Mutating a nanobody against a DUF3224 domain-containing protein

The starting design is a nanobody of 120 residues that sits against the strands of a DUF3224 domain-containing protein and reaches into nearby loops.

Target sequence: MEEDNMSLSARFRVDGFEPRHVTGLDVDWVSVLTFAKTFTDGILGHASTLFMSAGDEGARSYVATERITGRTDDGRQGSITVQHGGLESDPASWFGHIVPKTGTDDFADWSGSARILHDDQGAYFEITLT

Starting nanobody: QVQLQESGGGLVQPGGSLRLSCAASGSIYRDNTMGWYRQTPGNQRELVATIGTRGKTNYADSLKGRFTISRENAENTVYLQMNSLKPEDTAIYYCKYYIEFIHEGRLDYWGQGTQVTVSS

Predicted starting complex, target first:
Amino acid sequence: MEEDNMSLSARFRVDGFEPRHVTGLDVDWVSVLTFAKTFTDGILGHASTLFMSAGDEGARSYVATERITGRTDDGRQGSITVQHGGLESDPASWFGHIVPKTGTDDFADWSGSARILHDDQGAYFEITLT
Amino acid sequence: QVQLQESGGGLVQPGGSLRLSCAASGSIYRDNTMGWYRQTPGNQRELVATIGTRGKTNYADSLKGRFTISRENAENTVYLQMNSLKPEDTAIYYCKYYIEFIHEGRLDYWGQGTQVTVSS
Repeated sequence: MEEDNMSLSARFRVDGFEPRHVTGLDVDWVSVLTFAKTFTDGILGHASTLFMSAGDEGARSYVATERITGRTDDGRQGSITVQHGGLESDPASWFGHIVPKTGTDDFADWSGSARILHDDQGAYFEITLT
Repeated sequence: QVQLQESGGGLVQPGGSLRLSCAASGSIYRDNTMGWYRQTPGNQRELVATIGTRGKTNYADSLKGRFTISRENAENTVYLQMNSLKPEDTAIYYCKYYIEFIHEGRLDYWGQGTQVTVSS
């Protein structure tokens, strides 16, 4: 007996960013940003992202933790927390997970993968519930 | 949010030189690209040159050798040295600042433009 998995694609744009200083860490080998996203398709809503990166151009890596709040086409609403990242030049390293038990409202039981992919229209989260 | 302030445009005779500058202020991310594009009436903006924070440059092939891009990271300022100017270099020159957040997306910022006129 196979479990049905729901998949959706959630498109977003980055609206802005702010560099963040980490108290007690005065170094330049890592960068920390926050940015805001607007989700425009699949999920209609917004997100706040904590983004941390290291490395040089072409060989960078990042991890991010992000809270997505919005509504799906079928009217479900809520928030989820996602952690994602990867090596810039190695797509096999790209990952993302819905952090279990962090969802709210209609998304309370959401878990599974949530990683960023690209197509001709740009970046989107591929979300697969499990 | 990033603000760009361009300067250095003007009128120059053929064979002359100009140096454009563009200072970025606001929310600065250390891994950014700055550069210059130019536009003539009725045409799309075309690449002139870009430079990353670690000095990697990219030039439009036809302009390499006459134009040199450089930057001062401490001041978040990019420069375009334009030598041996020709009438066809007459255009509005736009500063561009952009950030690619690895594979999450991109933010682009443009200056207001500065006119360069090379009179014959």

Residues are numbered sequentially along each chain, not by an antibody scheme. The nanobody's CDR3 loop lays Phe101, Ile102 and Leu107 on a largely hydrophobic surface that includes the target's Val14, Phe17, Leu33, Phe35, Phe51 and Tyr62, while its Glu104 forms a salt bridge with the target's Lys37. CDR1 also meets the target's Phe17, and Arg54 in CDR2 pairs with the target's Asp56.

All structures and binding changes here are computed, not measured, and reflect how a prediction rates each variant's interface. Each round mutates the parent sequence, the best design so far, and is compared with it.

The first round makes Ile28Leu + Phe101Trp, and the modelled interface is about as good as before. Nanobody position 28 only grazes the target with either side chain. Trp101 keeps much of the old ring's hydrophobic seat but loses the target's Val14, and neighbouring Ile102 trades contact with the target's Phe51 and Arg60 for a backbone hydrogen bond to His118. The larger ring seems tolerated, and the parent sequence stays.

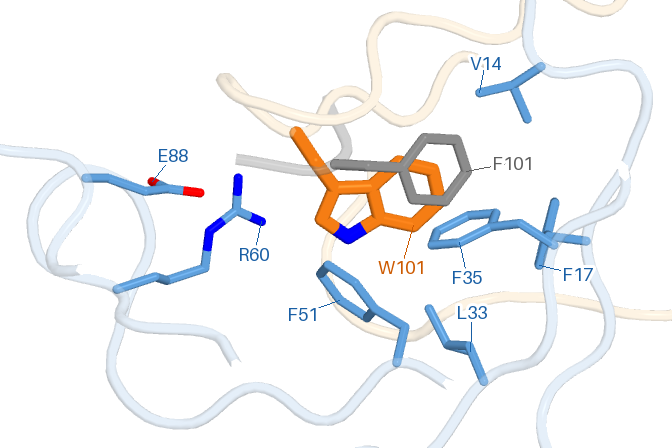
Phe101Trp near the target's Val14, Phe17, Leu33, Phe35 and Phe51, with the old side chain gray, the new one orange and target residues blue. Dashes in these pictures mark polar contacts in a single prediction; a bond that most other predictions lack is treated as absent in the text.

Asp31Phe, in CDR1, comes out level in the prediction. The aspartate hardly reaches the target, whereas phenylalanine rests against the target's Asp56, Glu57 and Arg60. Added contact does not automatically mean a better design, and the mutation is not kept.

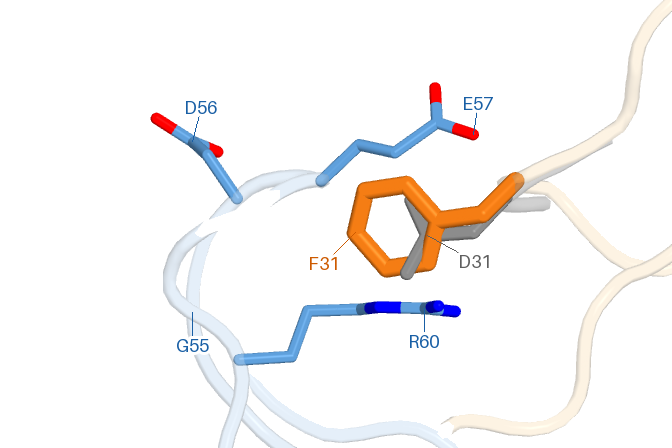
Asp31Phe beside the target's Gly55, Asp56, Glu57 and Arg60.

With Arg54Lys, performance in silico is essentially unchanged. Lysine preserves the positive charge and the salt bridge to the target's Asp56, though it no longer lies as closely against that residue. The parent sequence keeps its arginine.

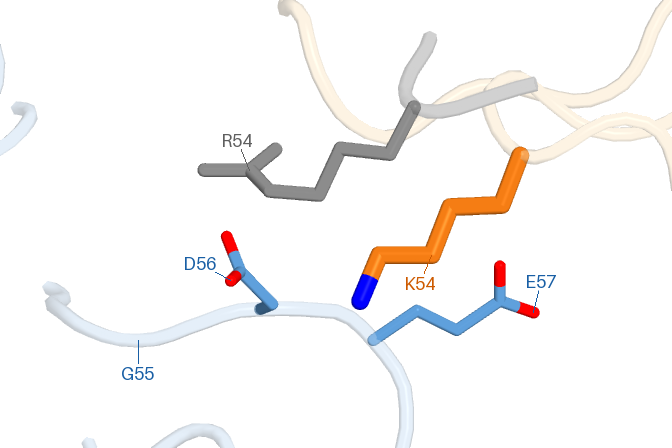
Arg54Lys with the target's Gly55, Asp56 and Glu57.

Next comes Ile102Phe + Leu107Thr, and the modelled interface deteriorates. Phe102 leaves the target's Phe51 and Arg60 for Gly86 and Leu87. Leu107 had covered the target strand from Val14 to Phe17, but the smaller, polar threonine only brushes Val14. Lost hydrophobic cover is a plausible cause, although either mutation could be responsible, and both are dropped.

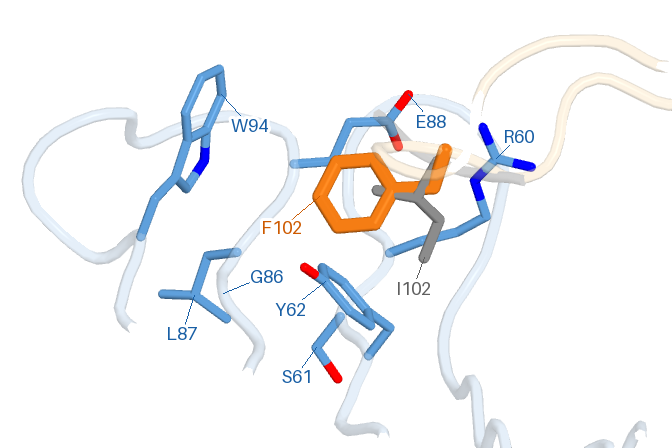
Ile102Phe among the target's Arg60, Tyr62, Gly86, Leu87 and Glu88.

Ile28Leu + His103Glu neither outperforms nor underperforms in silico. Nanobody position 28 remains peripheral. Glu103 lies against the target's Tyr62, Trp94 and Ile116 as histidine did, but lacks its hydrogen bonds to Tyr62 and His118. The parent sequence stands, with a hint that the histidine contributes less than its contacts suggest.

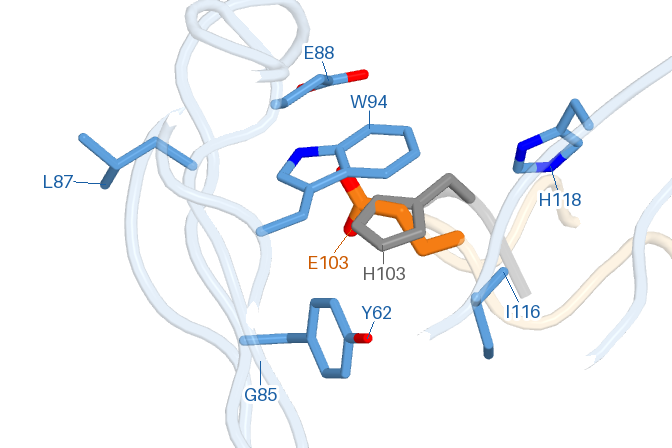
His103Glu near the target's Tyr62, Trp94, Ile116 and His118.

For Arg30Lys, the prediction again shows no real difference. The arginine's hydrogen bond to the target's Ser31 gives way to glancing contact with Asp28, Ser31 and Gly55. That bond appears dispensable, at least with the positive charge retained, and the mutation is set aside.

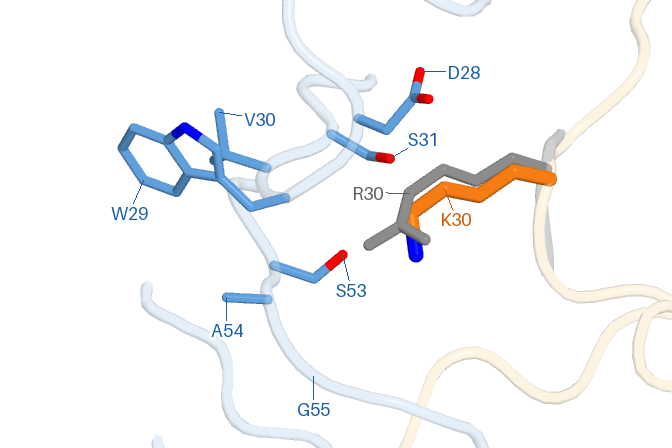
Arg30Lys beside the target's Asp28, Ser31 and Gly55.

The pair Arg54Lys + Tyr109Gly ties with the parent sequence in silico. This time Lys54 makes no salt bridge to the target's Asp56, and Gly109 gives up the tyrosine's light touch on the target's Phe17. Neither interaction seems to carry much weight in this design, and neither mutation is adopted.

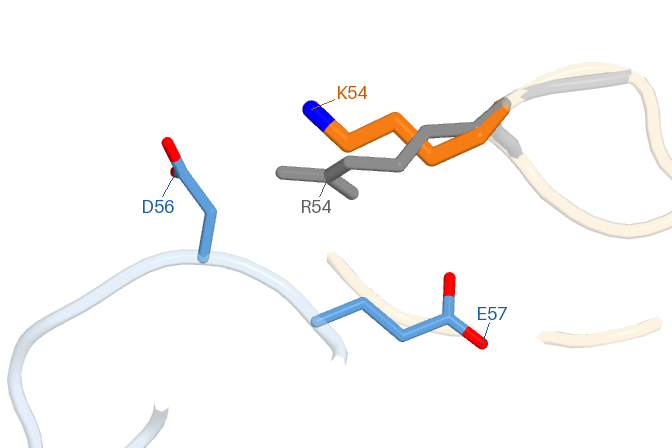
Arg54Lys near the target's Asp56 and Glu57, with the old binder laid onto the new pose.

His103Gly is tried alone, and the modelled interface improves. Removing the side chain gives up a hydrogen bond to the target's Tyr62 and contact with Trp94 and Ile116, leaving the backbone hydrogen bond to His118. The contacts do not explain the gain. Glycine may relieve crowding, or allow a backbone shape that suits this part of CDR3. This variant becomes the parent sequence.

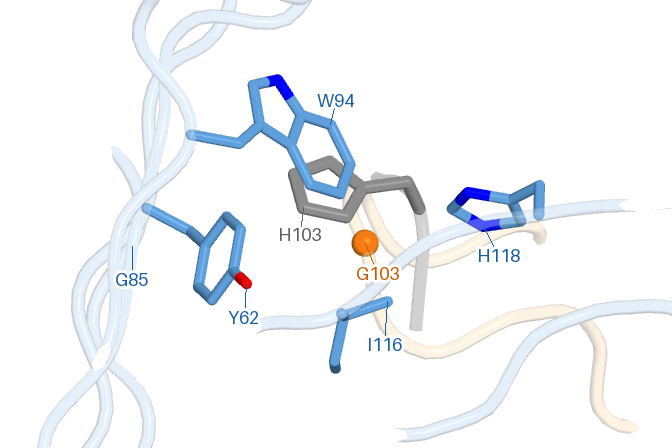
His103Gly with the target's Tyr62, Trp94, Ile116 and His118.

On that background, Tyr29Gly + Tyr109Leu comes out behind in the prediction. Tyr29 had spanned the target's Phe17, Ser31 and Leu33, a surface glycine cannot cover, and Leu109 has no lasting contact. The nanobody's Glu100 also loses its backbone hydrogen bond to the target's Arg60. Because removing Tyr109 was tolerated earlier, the loss of Tyr29 is the likelier cause. Both tyrosines stay.

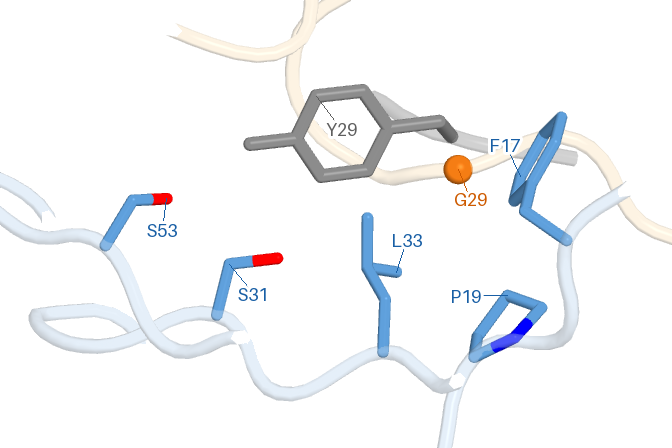
Tyr29Gly near the target's Phe17, Pro19, Ser31 and Leu33.

Asp31Phe + Ile102Glu outperforms the parent sequence in silico. Phe31 again settles against the target's Asp56, Glu57 and Arg60. Glu102 keeps contact with the target's Phe51 and adds a salt bridge to Arg60 and a hydrogen bond to Ser53, so its carbon stem meets the hydrophobic surface while its charged tip finds polar partners. The nanobody's Arg30 also gains a hydrogen bond to the backbone of the target's Gly55. Asp31Phe alone was neutral on the earlier parent, which suggests a role for the glutamate, but the two may cooperate around the target's Arg60. Both are carried forward.

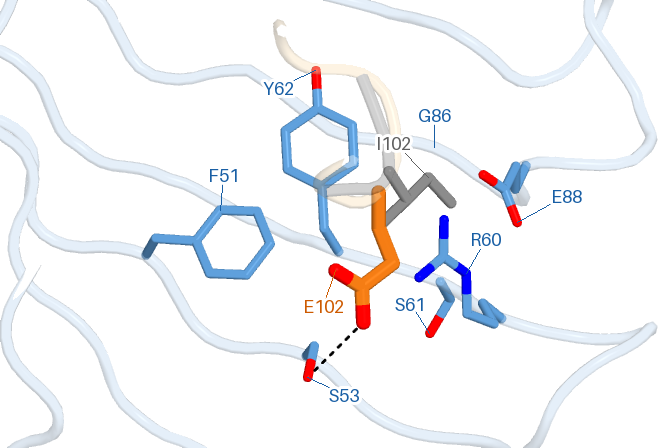
Ile102Glu among the target's Phe51, Ser53, Arg60 and Tyr62.

With Gly103Ile + Tyr109Asp, the modelled interface deteriorates sharply. The prediction cannot place this nanobody reliably, so there are no new contacts to interpret. A branched side chain may be hard to fit where glycine bonded to the target's His118, and aspartate puts a charge where tyrosine skirted the target's Phe17. These remain guesses, and the pair is discarded.

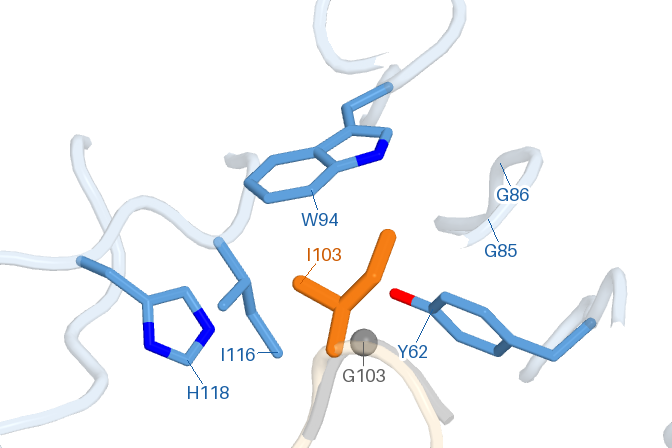
Gly103Ile with the target's Tyr62, Trp94, Ile116 and His118.

Arg54Gly + Arg106Pro comes out ahead in the prediction. In the current parent, Arg54 rests on the target's Glu57 without its original salt bridge, and Arg106 has no consistent partner. The replacements only skim the target, Gly54 at Glu57 and Pro106 at Val14, so direct contacts offer little explanation. Proline may steady CDR3, or shedding long, flexible side chains may help. Both mutations enter the parent sequence, with no way to divide the credit.

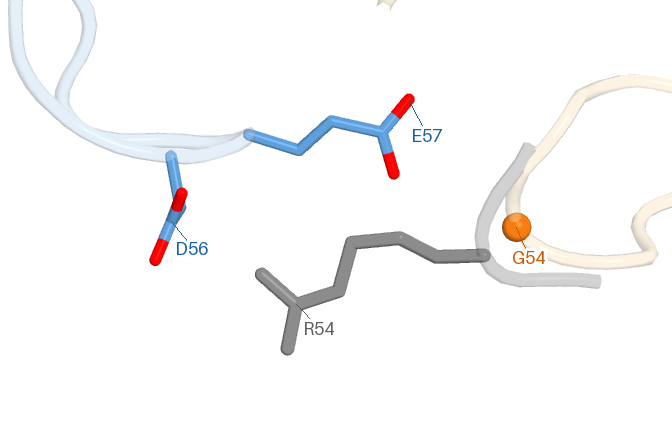
Arg54Gly beside the target's Asp56 and Glu57.

The following round, Phe31Trp + Gly103Glu, underperforms in silico. Trp31 meets the same target residues as phenylalanine, and Glu103 adds contact with the target's Tyr62, Trp94 and Ile116, including a hydrogen bond to Trp94. However, the nanobody's Arg30 loses both its bond to the target's Gly55 and the salt bridge it now makes with Asp56 in the parent. The larger ring may displace its neighbour, or a side chain at 103 may again be a burden. Neither is kept.

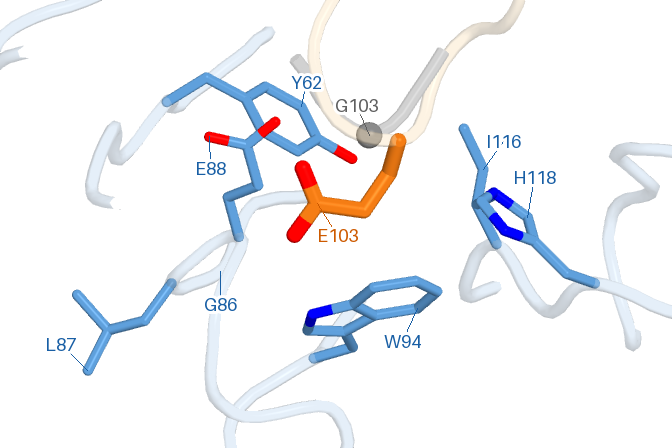
Gly103Glu near the target's Tyr62, Trp94, Ile116 and His118.

Ser27Lys + Phe31Tyr falls far behind in the prediction. Ser27 had hydrogen bonded to the target's Glu18 and the backbone of Phe17. Lysine substitutes a salt bridge to Glu18, and the nanobody's Gln1 and Val2 lose their hold on that strand. Meanwhile Tyr31 bonds to the backbone of the target's Gly55, and the nanobody's Arg30 no longer does. The new polar contacts seem to come at the expense of an existing network, and the parent sequence is retained.

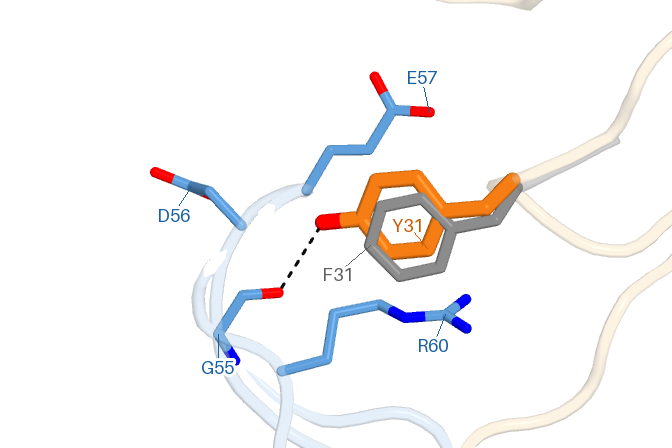
Phe31Tyr beside the target's Gly55, Asp56, Glu57 and Arg60.

For Ser27Ile + Gly103Ser, the modelled interface deteriorates by a wide margin. Isoleucine touches the target's Phe17 and Pro19 but cannot make serine's side-chain hydrogen bonds, and the nanobody's Gln1 and Val2 again disengage. Ser103 adds a hydrogen bond to the target's Tyr62, yet the pair is rejected. Both replacements of Ser27 coincide with the same losses, suggesting that it seats the nanobody's N terminus, though neither was tested alone.

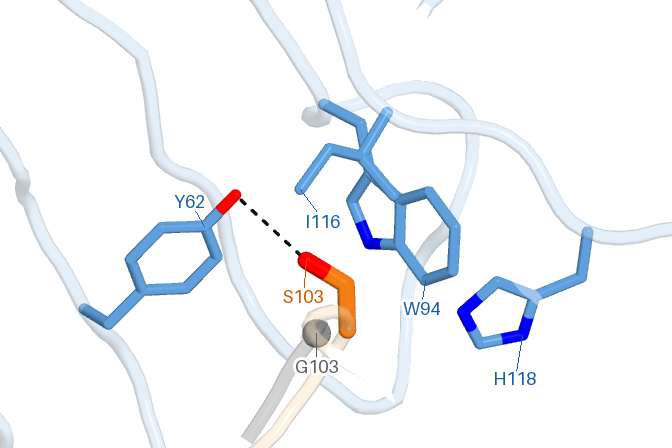
Gly103Ser with the target's Tyr62, Trp94, Ile116 and His118.

Tyr29Met + Gly54Leu badly underperforms in silico. Methionine still reaches the target's Phe17 and Leu33 but lacks the hydroxyl that bonded to Ser53, while Leu54 merely brushes the target's Glu57. The nanobody's Val2, Ser27 and Phe31 all lose interactions too. The rigid tyrosine may help position CDR1, although added bulk at 54 could also contribute. The parent sequence is unchanged.

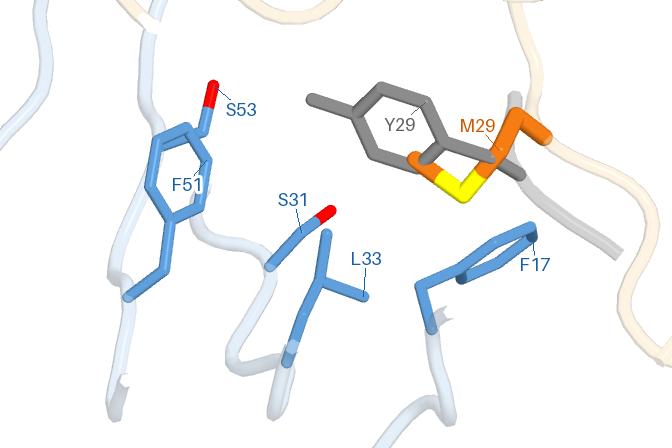
Tyr29Met among the target's Phe17, Leu33, Phe51 and Ser53.

Arg30Asn + Glu104Ile leaves the design well behind in the prediction, by a large margin. Asn30 makes neither of the arginine's links to the target's Gly55 and Asp56. Ile104 lies against the target's Phe51 and Tyr62 and removes a possible repulsion from Glu66, but forfeits the salt bridge to Lys37. The lost charge pairing probably outweighs that relief, and both original residues remain.

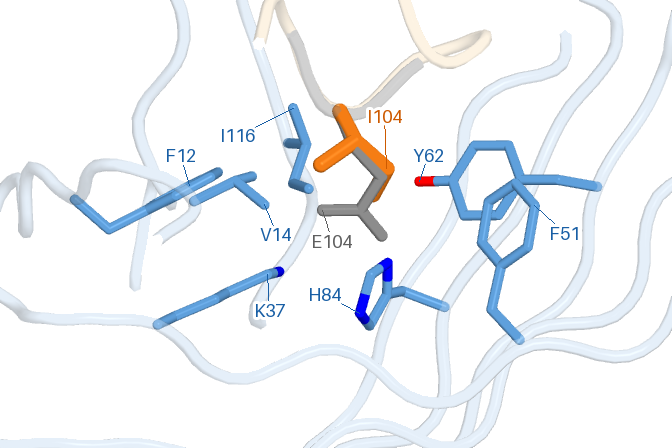
Glu104Ile near the target's Lys37, Phe51 and Tyr62.

With Arg30Glu + Glu102Gln, the modelled interface deteriorates markedly. Glu30 puts a negative charge where arginine paired with the target's Asp56, and finds no stable partner. Gln102, similar in shape to glutamate but neutral, loses the target's Arg60 salt bridge and Ser53 hydrogen bond, bonding to the backbone of Gly86 instead. The nanobody's Glu100 and Gly103 lose their backbone hydrogen bonds as well. Charge seems to matter at one or both sites, and the pair is not adopted.

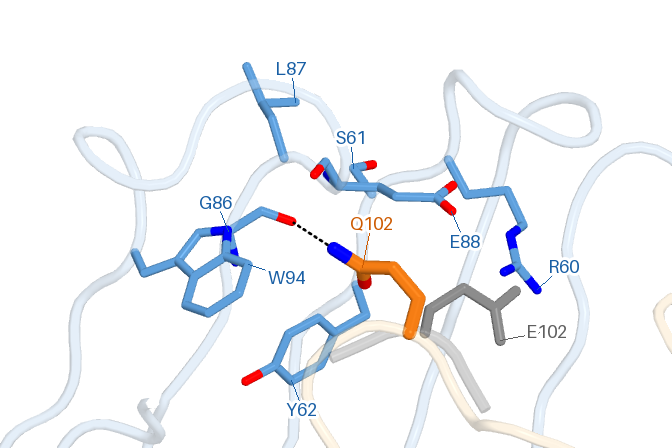
Glu102Gln among the target's Arg60, Tyr62, Gly86 and Glu88.

The best design overall carries Asp31Phe + Arg54Gly + Ile102Glu + His103Gly + Arg106Pro. It comes out far ahead of the starting design in the prediction, and its interface is modelled with confidence.

Final nanobody: QVQLQESGGGLVQPGGSLRLSCAASGSIYRFNTMGWYRQTPGNQRELVATIGTGGKTNYADSLKGRFTISRENAENTVYLQMNSLKPEDTAIYYCKYYIEFEGEGPLDYWGQGTQVTVSS

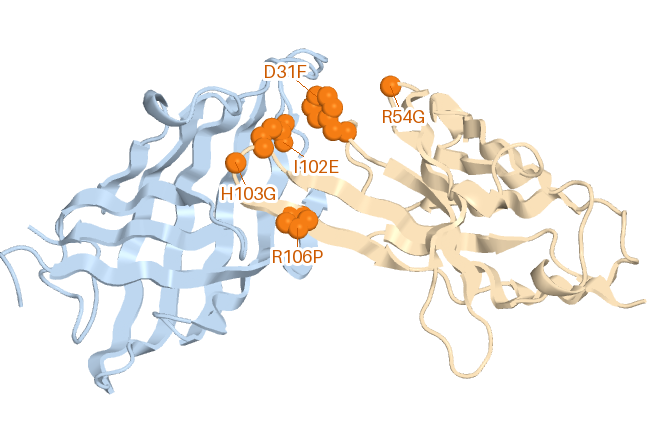
The whole final complex, with the target pale blue, the binder pale orange and side chains that differ from the start as orange spheres.

Against this target, the predictions favor hydrophobic cover of the strands around Val14, Phe17, Leu33 and Phe35, supplied by the nanobody's Tyr29, Leu107 and an aromatic residue at 101. Around that patch they favor matched charges, with the nanobody's Glu102 facing the target's Arg60, Glu104 facing Lys37 and Arg30 facing Asp56. They also favor a small hydrogen-bonding serine at nanobody position 27, beside the target's Phe17 and Glu18, and glycine at 103, where the backbone alone bonds to the target's His118.

Phe31, Gly54 and Pro106 belong in the best predicted nanobody, though each entered with a partner and only Gly103 shows a gain on its own. The predictions argue against restoring a side chain at 103, replacing Ser27 or Tyr29, and removing the paired charges, with the caution that these lessons come from double mutations. Extra contacts are not enough, especially when they arrive with the loss of hydrogen bonds and salt bridges already in place.